The starting design is a nanobody (VHH) of 126 residues, modelled against a bacterial protein of the antibiotic biosynthesis monooxygenase family.

Target sequence: MIRIAYKWKVQKSNQEKFKTAWAKATSKIRASKNGARGSVLLHSHQDSTEFLTIARWDTIESWQQFWKSPLKKEMQPMHDIAERLSVDVFEEIEDFTI

Starting nanobody: QVQLVESGGGLVQPGGSLRLSCAASGSTFSMNNMGWYRQAPGKQRELVAHISSGGRTKYADSVKGRFTISRDNAKNTVYLQMNSLKPEDTAVYYCNESIFGPGSRLPPELRGFISWGQGTQVTVSS

Here is the predicted structure of the unmutated complex.
């Protein structure tokens, strides 16, 4: 299992549209049965224009195949109204959250 | 399946100008970061200029103030305007496309997220 952390800059006037775009993209990508396990949307308390989305994928390969596929276009509405600042890839080691 | 095609290279005298173009084929140009890199004979490839999907730019110190990177998302094209060219700018110039930031040295398992063009030769000589 891997986690993909995307950092976003989202102007205040676009933040409700961003949440809607993220929800629609996540739902369609997860429903495709190609190794996507969903996403979490986080809003920064320190910078009100900053969001973090954390996607869960089965493998790096499944995530790479998504980016090679037409399905990546489901993320286009998020990119139309926000700037992706970074992409960081993590191996999931342990999860003790409830 | 992204293909990147550079053009606009050539022979120019010192102090001259060139404009490089990189046309991307494929569906996701606006979602990706674009960069220009160069490699001179016997040297490692180096970052020249980078432009994020949102238009933020970064330049190597050696080209700052002389080179300008820009992008046209409607045409799926990134440009490098090169002014005040010097002999040390002589290199093969490569365009790239990536979801990662500039200068990232990626492990082998992530290198598949970077697409490279074939390169265009720039020669600055009197």
């Amino acid at each position: 299992m891997i986690r993909i952390a995307y950092k976003w800059k989202v102007q205040k006037s676009n933040q409700e549209k961003f949440k809607t775009a993220w929800a629609k993209a996540t739902s369609k990508i997860r429903a495709s049965k190609n190794g996507a396990r969903g996403s979490v949307l986080l809003h920064s308390h320190q910078d009100s224009t900053e969001f973090l989305t954390i996607a869960r994928w089965d493998t790096i390969e499944s995530w790479q195949q998504f980016w090679k596929s037409p399905l990546k276009k489901e993320m286009q509405p998020m990119h139309d109204i926000a700037e992706r600042l970074s992409v960081d890839v993590f191996e999931e080691i342990e999860d003790f959250t409830i | 399946q992204v293909q990147l095609v550079e053009s606009g290279g050539g022979l120019v005298q010192p102090g001259g100008s060139l404009r490089l173009s990189c046309a991307a084929s494929g569906s996701t140009f606006s979602m990706n970061n674009m960069g220009w890199y160069r490699q001179a004979p016997g040297k490692q490839r180096e970052l020249v200029a980078h432009i994020s999907s949102g238009g933020r730019t970064k330049y190597a110190d050696s080209v700052k103030g002389r080179f300008t990177i820009s992008r046209d998302n409607a045409k799926n094209t990134v440009y490098l305007q090169m002014n005040s060219l010097k002999p040390e700018d002589t290199a093969v110039y490569y365009c790239n496309e990536s979801i990662f930031g500039p200068g990232s040295r990626l492990p082998p398992e992530l290198r598949g997220f970077i697409s490279w063009g074939q390169g265009t030769q720039v020669t600055v000589s009197s």

All structures and binding outcomes here come from computation, and none has been measured. Numbering runs sequentially along each chain, without antibody conventions.

The binder's three loops lie across helices and strands of the target. In CDR1, Met31 nestles among target Trp67, Lys72, Met75, Gln76 and His79. In CDR2, Arg56 forms a salt bridge with target Glu83. CDR3 lays Ile99, Phe100, Leu110 and Phe113 over a largely nonpolar surface formed by target Ile60, Trp63, Trp67, Val87 and Val89. Each mutant is made from, and compared with, the best design so far, called the template.

## Mutant 1: S53Y and I99D

With S53Y and I99D, the nanobody is predicted to bind more loosely than the template. Ile99 rests on target Trp63, Arg84 and Val87, whereas Asp99 turns to Trp67 and forms a salt bridge with Lys72. The pose shifts, and binder Met31 leaves target Lys72 and Met75. Tyr53 only grazes the target. The new ion pair may not repay the displaced packing.

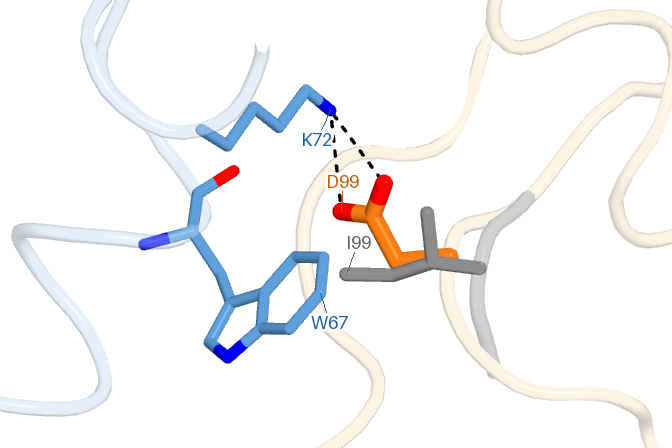
I99D near target Trp67 and Lys72, with the old binder laid onto the new pose; the old side chain is gray, the new one orange and target residues blue. Throughout, dashed lines are the polar contacts of just the one model drawn; only those that persist from model to model count as bonds in the text.

## Mutant 2: S27V and F113T

S27V with F113T is computed to be unfavorable. In CDR3, Thr113 keeps target Trp63 and Gln64 but falls short of Trp67, which the phenyl ring reaches. Val27, like the serine, hardly meets the target, so the lost aromatic surface is the likelier cause.

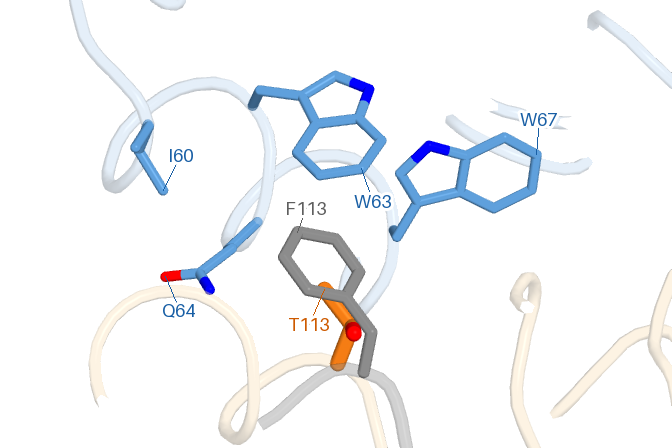
F113T with target Ile60, Trp63, Gln64 and Trp67.

## Mutant 3: S27Y and L110I

For S27Y and L110I, the prediction reads as a loss in affinity. Tyr27 adds packing on target Pro70, Lys72 and Lys73 and a hydrogen bond to the Ser69 backbone. Ile110 keeps target Ile60 but gives up Val89. Moving leucine's branch nearer the backbone may cost more than the tyrosine gains.

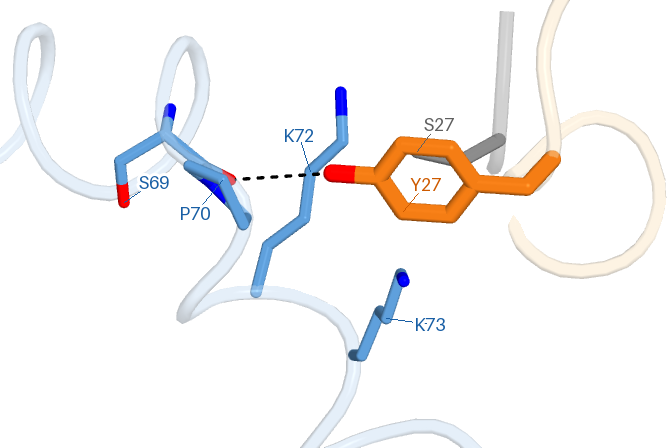
S27Y with target Ser69, Pro70, Lys72 and Lys73.

## Mutant 4: I99E and L110R

I99E and L110R give a far looser binder in the model. No reliable pose emerges, so the new contacts are unknown. Both edits put charges where aliphatic side chains cover nonpolar target surface, and stripping water from those charges would plausibly be costly.

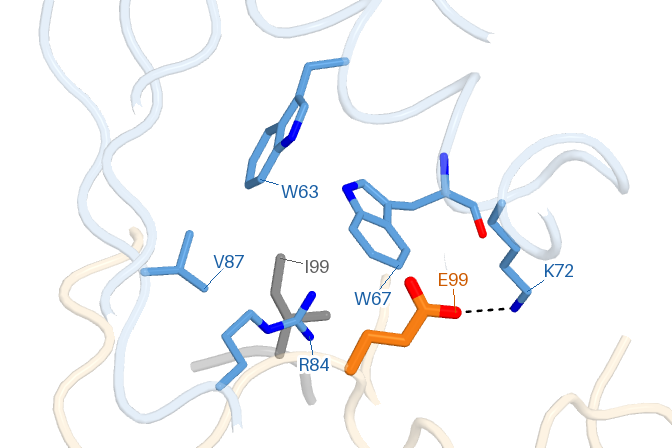
I99E with target Trp63, Trp67, Lys72, Arg84 and Val87.

## Mutant 5: T28G and N32T

T28G with N32T is computed to be favorable. Gly28 gives up most of the threonine's contact with target Lys72, and Thr32, like the asparagine, only brushes target Arg84. These contacts do not explain the gain. Glycine may let CDR1 settle differently, since binder Ser27 now makes a backbone hydrogen bond to target Lys72. This mutant becomes the template.

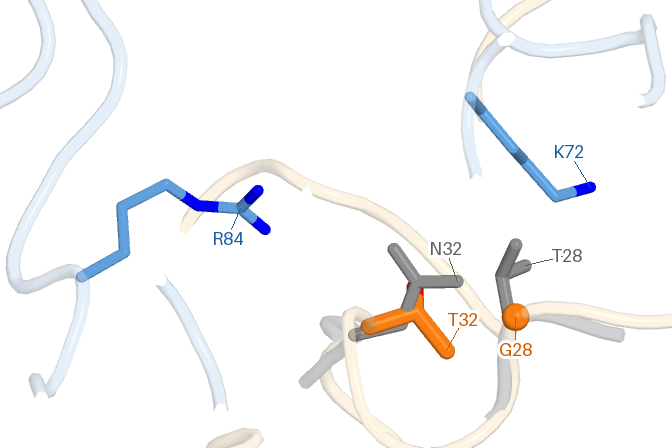
T28G and N32T with target Lys72 and Arg84.

## Mutant 6: R56L and L110Y

The expected result of R56L and L110Y is a loss in affinity. Leu56 cannot replace the arginine's salt bridge to target Glu83. Tyr110 still covers target Ile60 and Val89, but binder Glu109 slips off target Ile60, and binder Phe113 off target Trp67. Either the missing charge or a crowded CDR3 could be responsible.

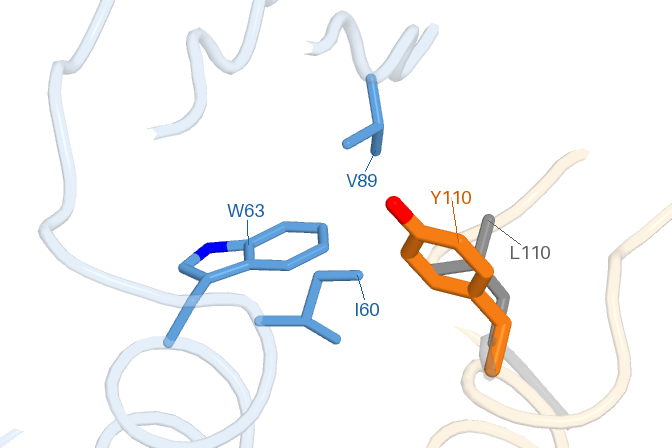
L110Y with target Ile60, Trp63 and Val89.

## Mutant 7: S27F and M31R

The mutant carrying S27F and M31R is predicted to bind far more loosely, and the model cannot place it with confidence. In the template, Met31 fits among target Lys72, Met75, Gln76 and His79. A positive charge may be poorly tolerated in that niche, though the bulk of Phe27 could also contribute.

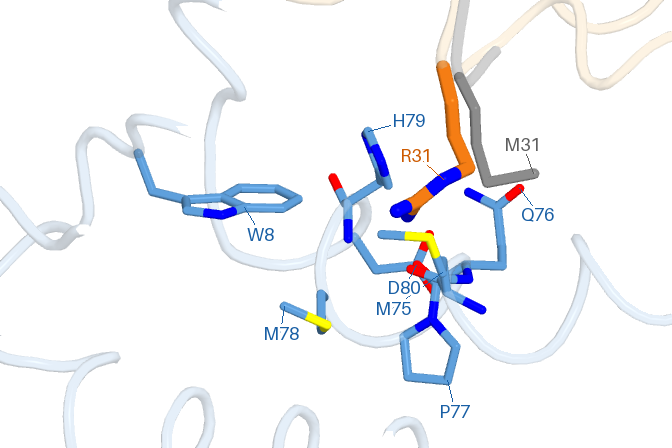
M31R laid onto the earlier design's pose, with target Trp8, Met75, Gln76 and His79 among the residues drawn.

## Mutant 8: G28S and E109M

G28S with E109M comes out unfavorable in the prediction. Met109 lies against target Ile60 just as the glutamate does, gaining no new partner. Ser28 restores packing on target Lys72, but binder Ser27 loses its backbone hydrogen bond to that lysine, perhaps a poor exchange.

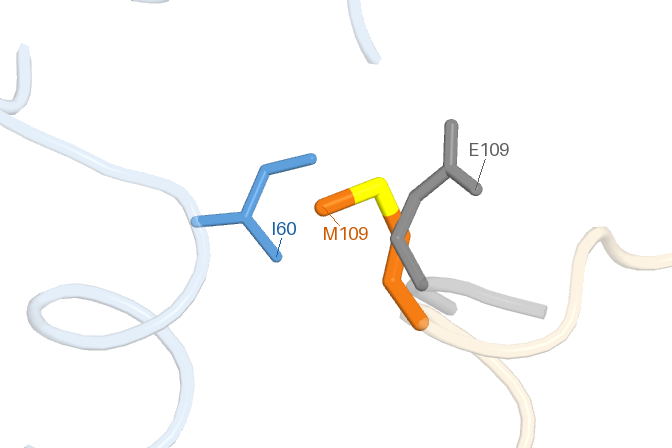
E109M with target Ile60.

## Mutant 9: G28Q and R56H

G28Q and R56H lower the predicted affinity. Gln28 reaches target Lys72 and Lys73, and again the backbone bond from binder Ser27 disappears. His56 hydrogen-bonds to target Glu83, but the salt bridge is gone. A mostly neutral imidazole is probably a weaker partner for a carboxylate than arginine is.

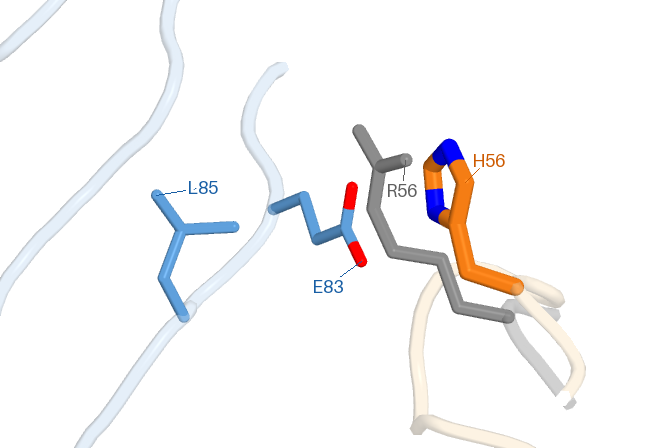
R56H with target Glu83 and Leu85.

## Mutant 10: G28S and F100H

G28S and F100H yield a much looser binder in the model. Phe100 spans target Trp63, Val87 and Val89, while the smaller, polar His100 scarcely reaches Val87. Ser28 again comes with loss of the Ser27 backbone bond. Mutant 8 shares G28S and suffers less, which points to the missing phenyl ring.

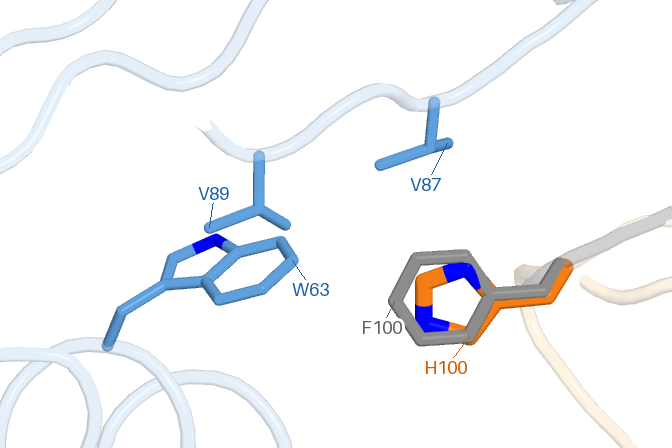
F100H with target Trp63, Val87 and Val89.

## Mutant 11: S27D and F113Y

S27D with F113Y is computed to be unfavorable. Asp27 exchanges the backbone bond to target Lys72 for a salt bridge with Lys73. Tyr113 keeps the ring's packing and hydrogen-bonds to the backbone of target Ile60 and Gln64, while binder Gly112 loses its bond to target Gln64. The new polar contacts may merely displace better ones.

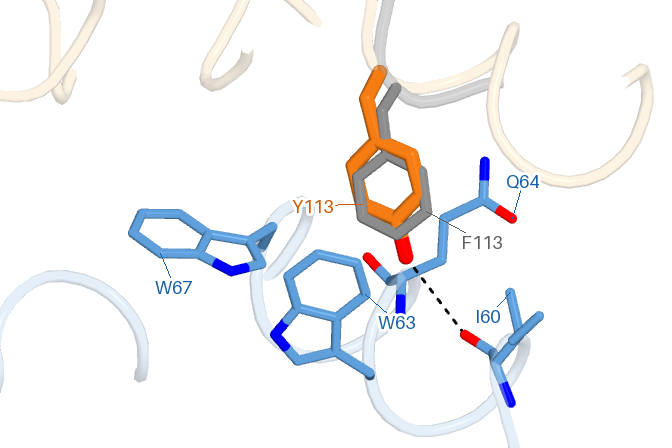
F113Y with target Ile60, Trp63, Gln64 and Trp67.

## Mutant 12: F100N and G112S

For F100N and G112S, the model indicates a large loss in affinity. Asn100 hydrogen-bonds to the backbone of target Val87 but abandons the packing on Trp63, Val87 and Val89. The backbone bond at binder position 112 moves from target Gln64 to Lys68. As with histidine, a polar group at 100 seems a poor substitute for nonpolar cover.

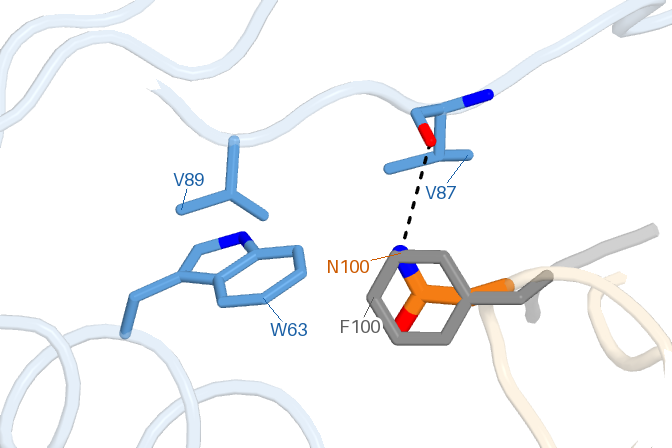
F100N with target Trp63, Val87 and Val89.

## Mutant 13: G54R and S98N

G54R and S98N make the nanobody a far looser predicted binder. Where glycine only skims target Glu83, Arg54 leans on it and hydrogen-bonds to the backbone of His79 and Asp80. Neither residue at binder position 98 holds a steady target contact, but neighboring Ile99 loses its packing on target Arg84. The contacts leave so large a drop unexplained.

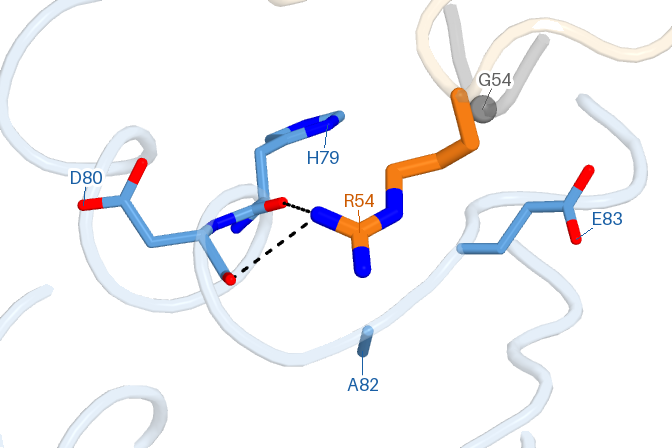
G54R with target His79, Asp80, Ala82 and Glu83.

## Mutant 14: S30T and G112F

The prediction for S30T with G112F is unfavorable. Thr30 preserves the serine's hydrogen bond to target Gln76. Phe112 lies against target Gln64 and Lys68 but lacks the glycine's backbone bond, and binder Phe100 parts from target Trp63. The added bulk may unseat CDR3.

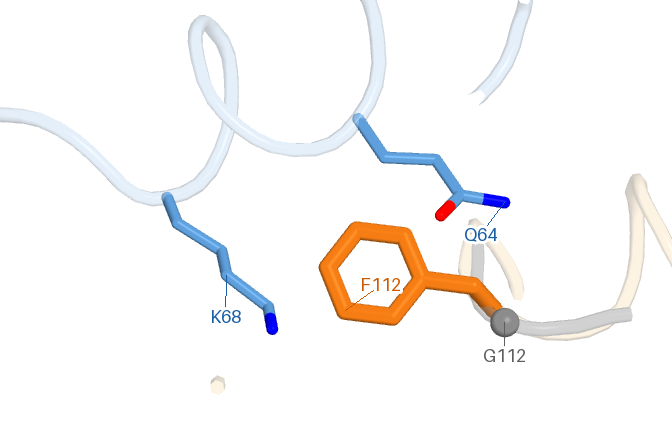
G112F with target Gln64 and Lys68.

## Mutant 15: G28I and R56K

G28I and R56K are expected to cost affinity. Lys56 retains both packing and salt bridge with target Glu83. Ile28 presses on target Lys72, and the backbone bond from binder Ser27 is lost once more. That recurring loss suggests position 28, although lysine may also grip the carboxylate less well than arginine.

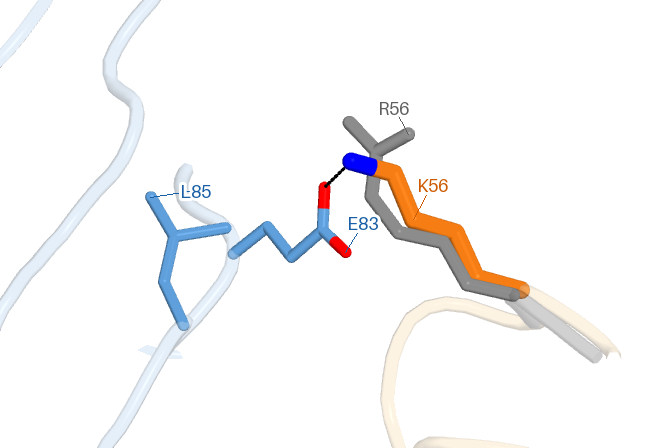
R56K with target Glu83 and Leu85.

## Mutant 16: T32F and G54S

T32F and G54S give a tighter predicted binder than the template. Phe32 packs against target Trp67 and Lys72, which the threonine does not reach, and Ser54 adds a hydrogen bond to target Glu83. Binder Ser27 gains a further bond to target Lys72, and binder Ile99 a backbone bond to target Arg84, while binder Phe113 leaves target Trp67. A ring beside tryptophan and a hydroxyl beside a carboxylate are both good matches, and either may account for the gain. This mutant becomes the template.

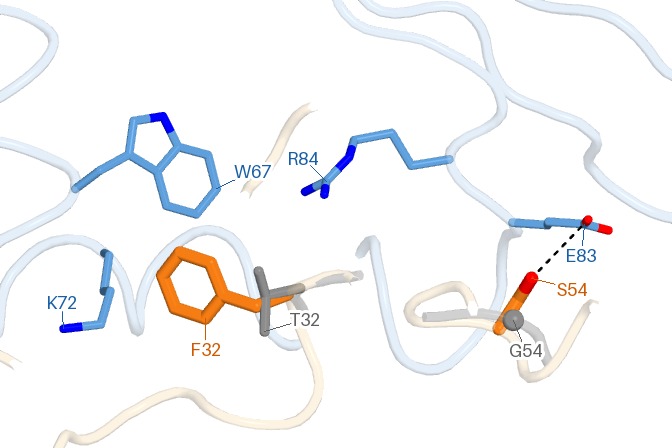
T32F and G54S with target Trp67, Lys72, Glu83 and Arg84.

## Mutant 17: S27I and M31W

S27I with M31W is computed to be strongly unfavorable. Ile27 trades the serine's hydrogen bonds to target Lys72 for packing. Trp31 keeps the methionine's partners and hydrogen-bonds to target Gln76, but binder Ser30 loses its own bond there, and binder Phe32 lifts off target Lys72. The rigid indole may crowd a site that suits a flexible chain.

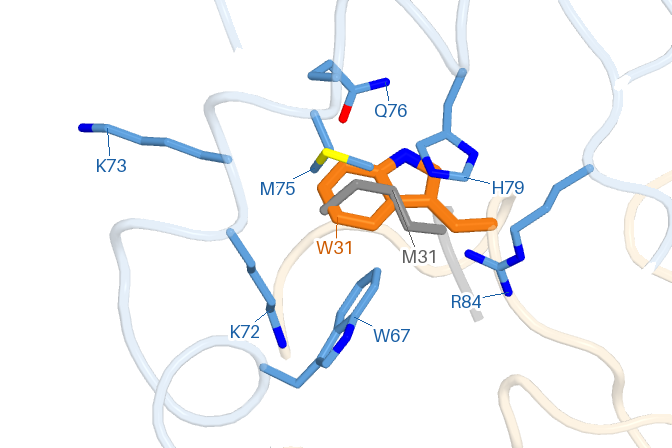
M31W with target Trp67, Lys72, Lys73, Met75, Gln76, His79 and Arg84.

## Mutant 18: S54T and I99Y

S54T and I99Y bring a large loss in predicted affinity. Thr54 engages target Glu83 as the serine does. Tyr99 reaches target Tyr6, His79, Arg84 and Val87 and adds hydrogen bonds, but leaves Trp63, while binder Ser27 loses a bond to target Lys72. The richer contacts do not explain the drop; the ring may simply fit with strain.

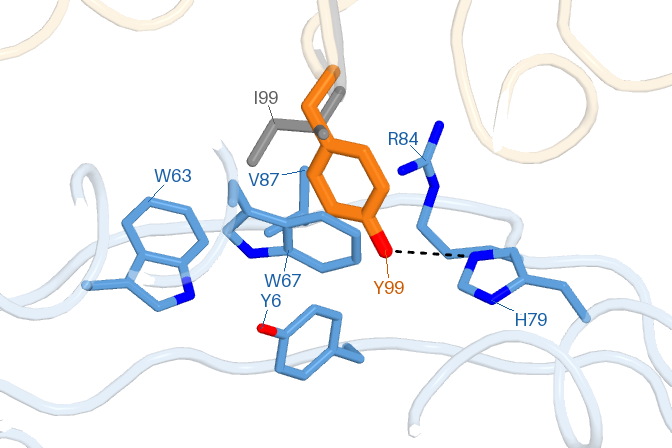
I99Y with target Tyr6, Trp63, Trp67, His79, Arg84 and Val87.

## Mutant 19: G28A and F113R

With G28A and F113R, binding is modelled as far looser. Ala28 adds contact with target Lys72. Arg113 hydrogen-bonds to target Gln64 but leaves Ile60, as do binder Glu109 and Leu110, and binder Gly112 loses its backbone bond. The charge probably disrupts the nonpolar cluster around target Ile60.

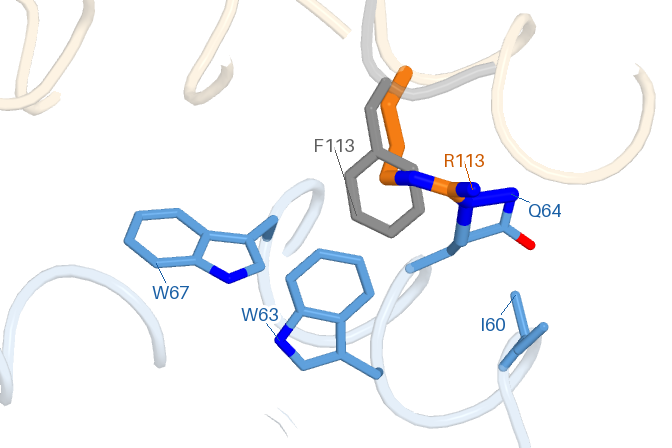
F113R with target Ile60, Trp63, Gln64 and Trp67.

## The resulting design

The best design is mutant 16, which differs from the start by T28G, N32F and G54S. It is predicted to bind far better than the starting nanobody, and its interface is modelled with confidence.

Final nanobody: QVQLVESGGGLVQPGGSLRLSCAASGSGFSMFNMGWYRQAPGKQRELVAHISSSGRTKYADSVKGRFTISRDNAKNTVYLQMNSLKPEDTAVYYCNESIFGPGSRLPPELRGFISWGQGTQVTVSS

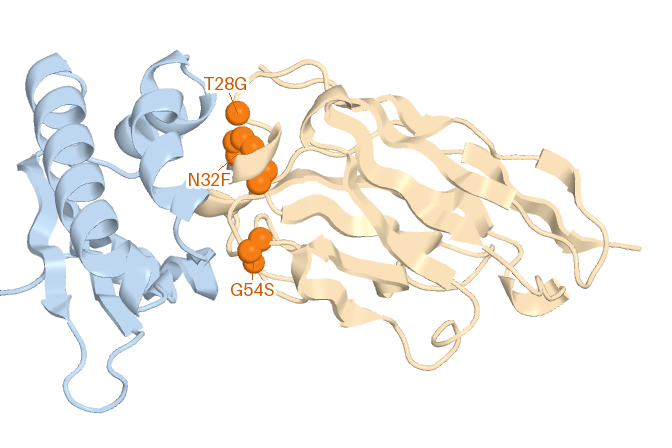
The final complex, with the target pale blue, the binder pale orange and the side chains that differ from the start as orange spheres.

## What the target asks of a binder

Because the edits come in pairs, preferences at single positions remain inferences. Over the target's nonpolar surface, from Ile60 and Trp63 to Val87 and Val89, the predictions favor hydrophobic side chains of well-matched shape: binder Ile99, Phe100, Leu110 and Phe113, with Gly112 left free to bond through its backbone.

Around target Trp67, Lys72 and Gln76, they favor a flexible Met31 and an aromatic Phe32 in the binder, supported by hydrogen bonds from Ser27 and Ser30 and by no side chain at 28. At target Glu83, they favor a small hydroxyl at binder position 54 and arginine at 56.

The predictions argue against charges at binder positions 31, 99, 110 and 113, polar replacements for Phe100, and extra bulk at 27, 28, 31, 99 or 112. On this target, a new salt bridge or hydrogen bond seldom improves predicted binding when it comes at the expense of existing packing or backbone bonds.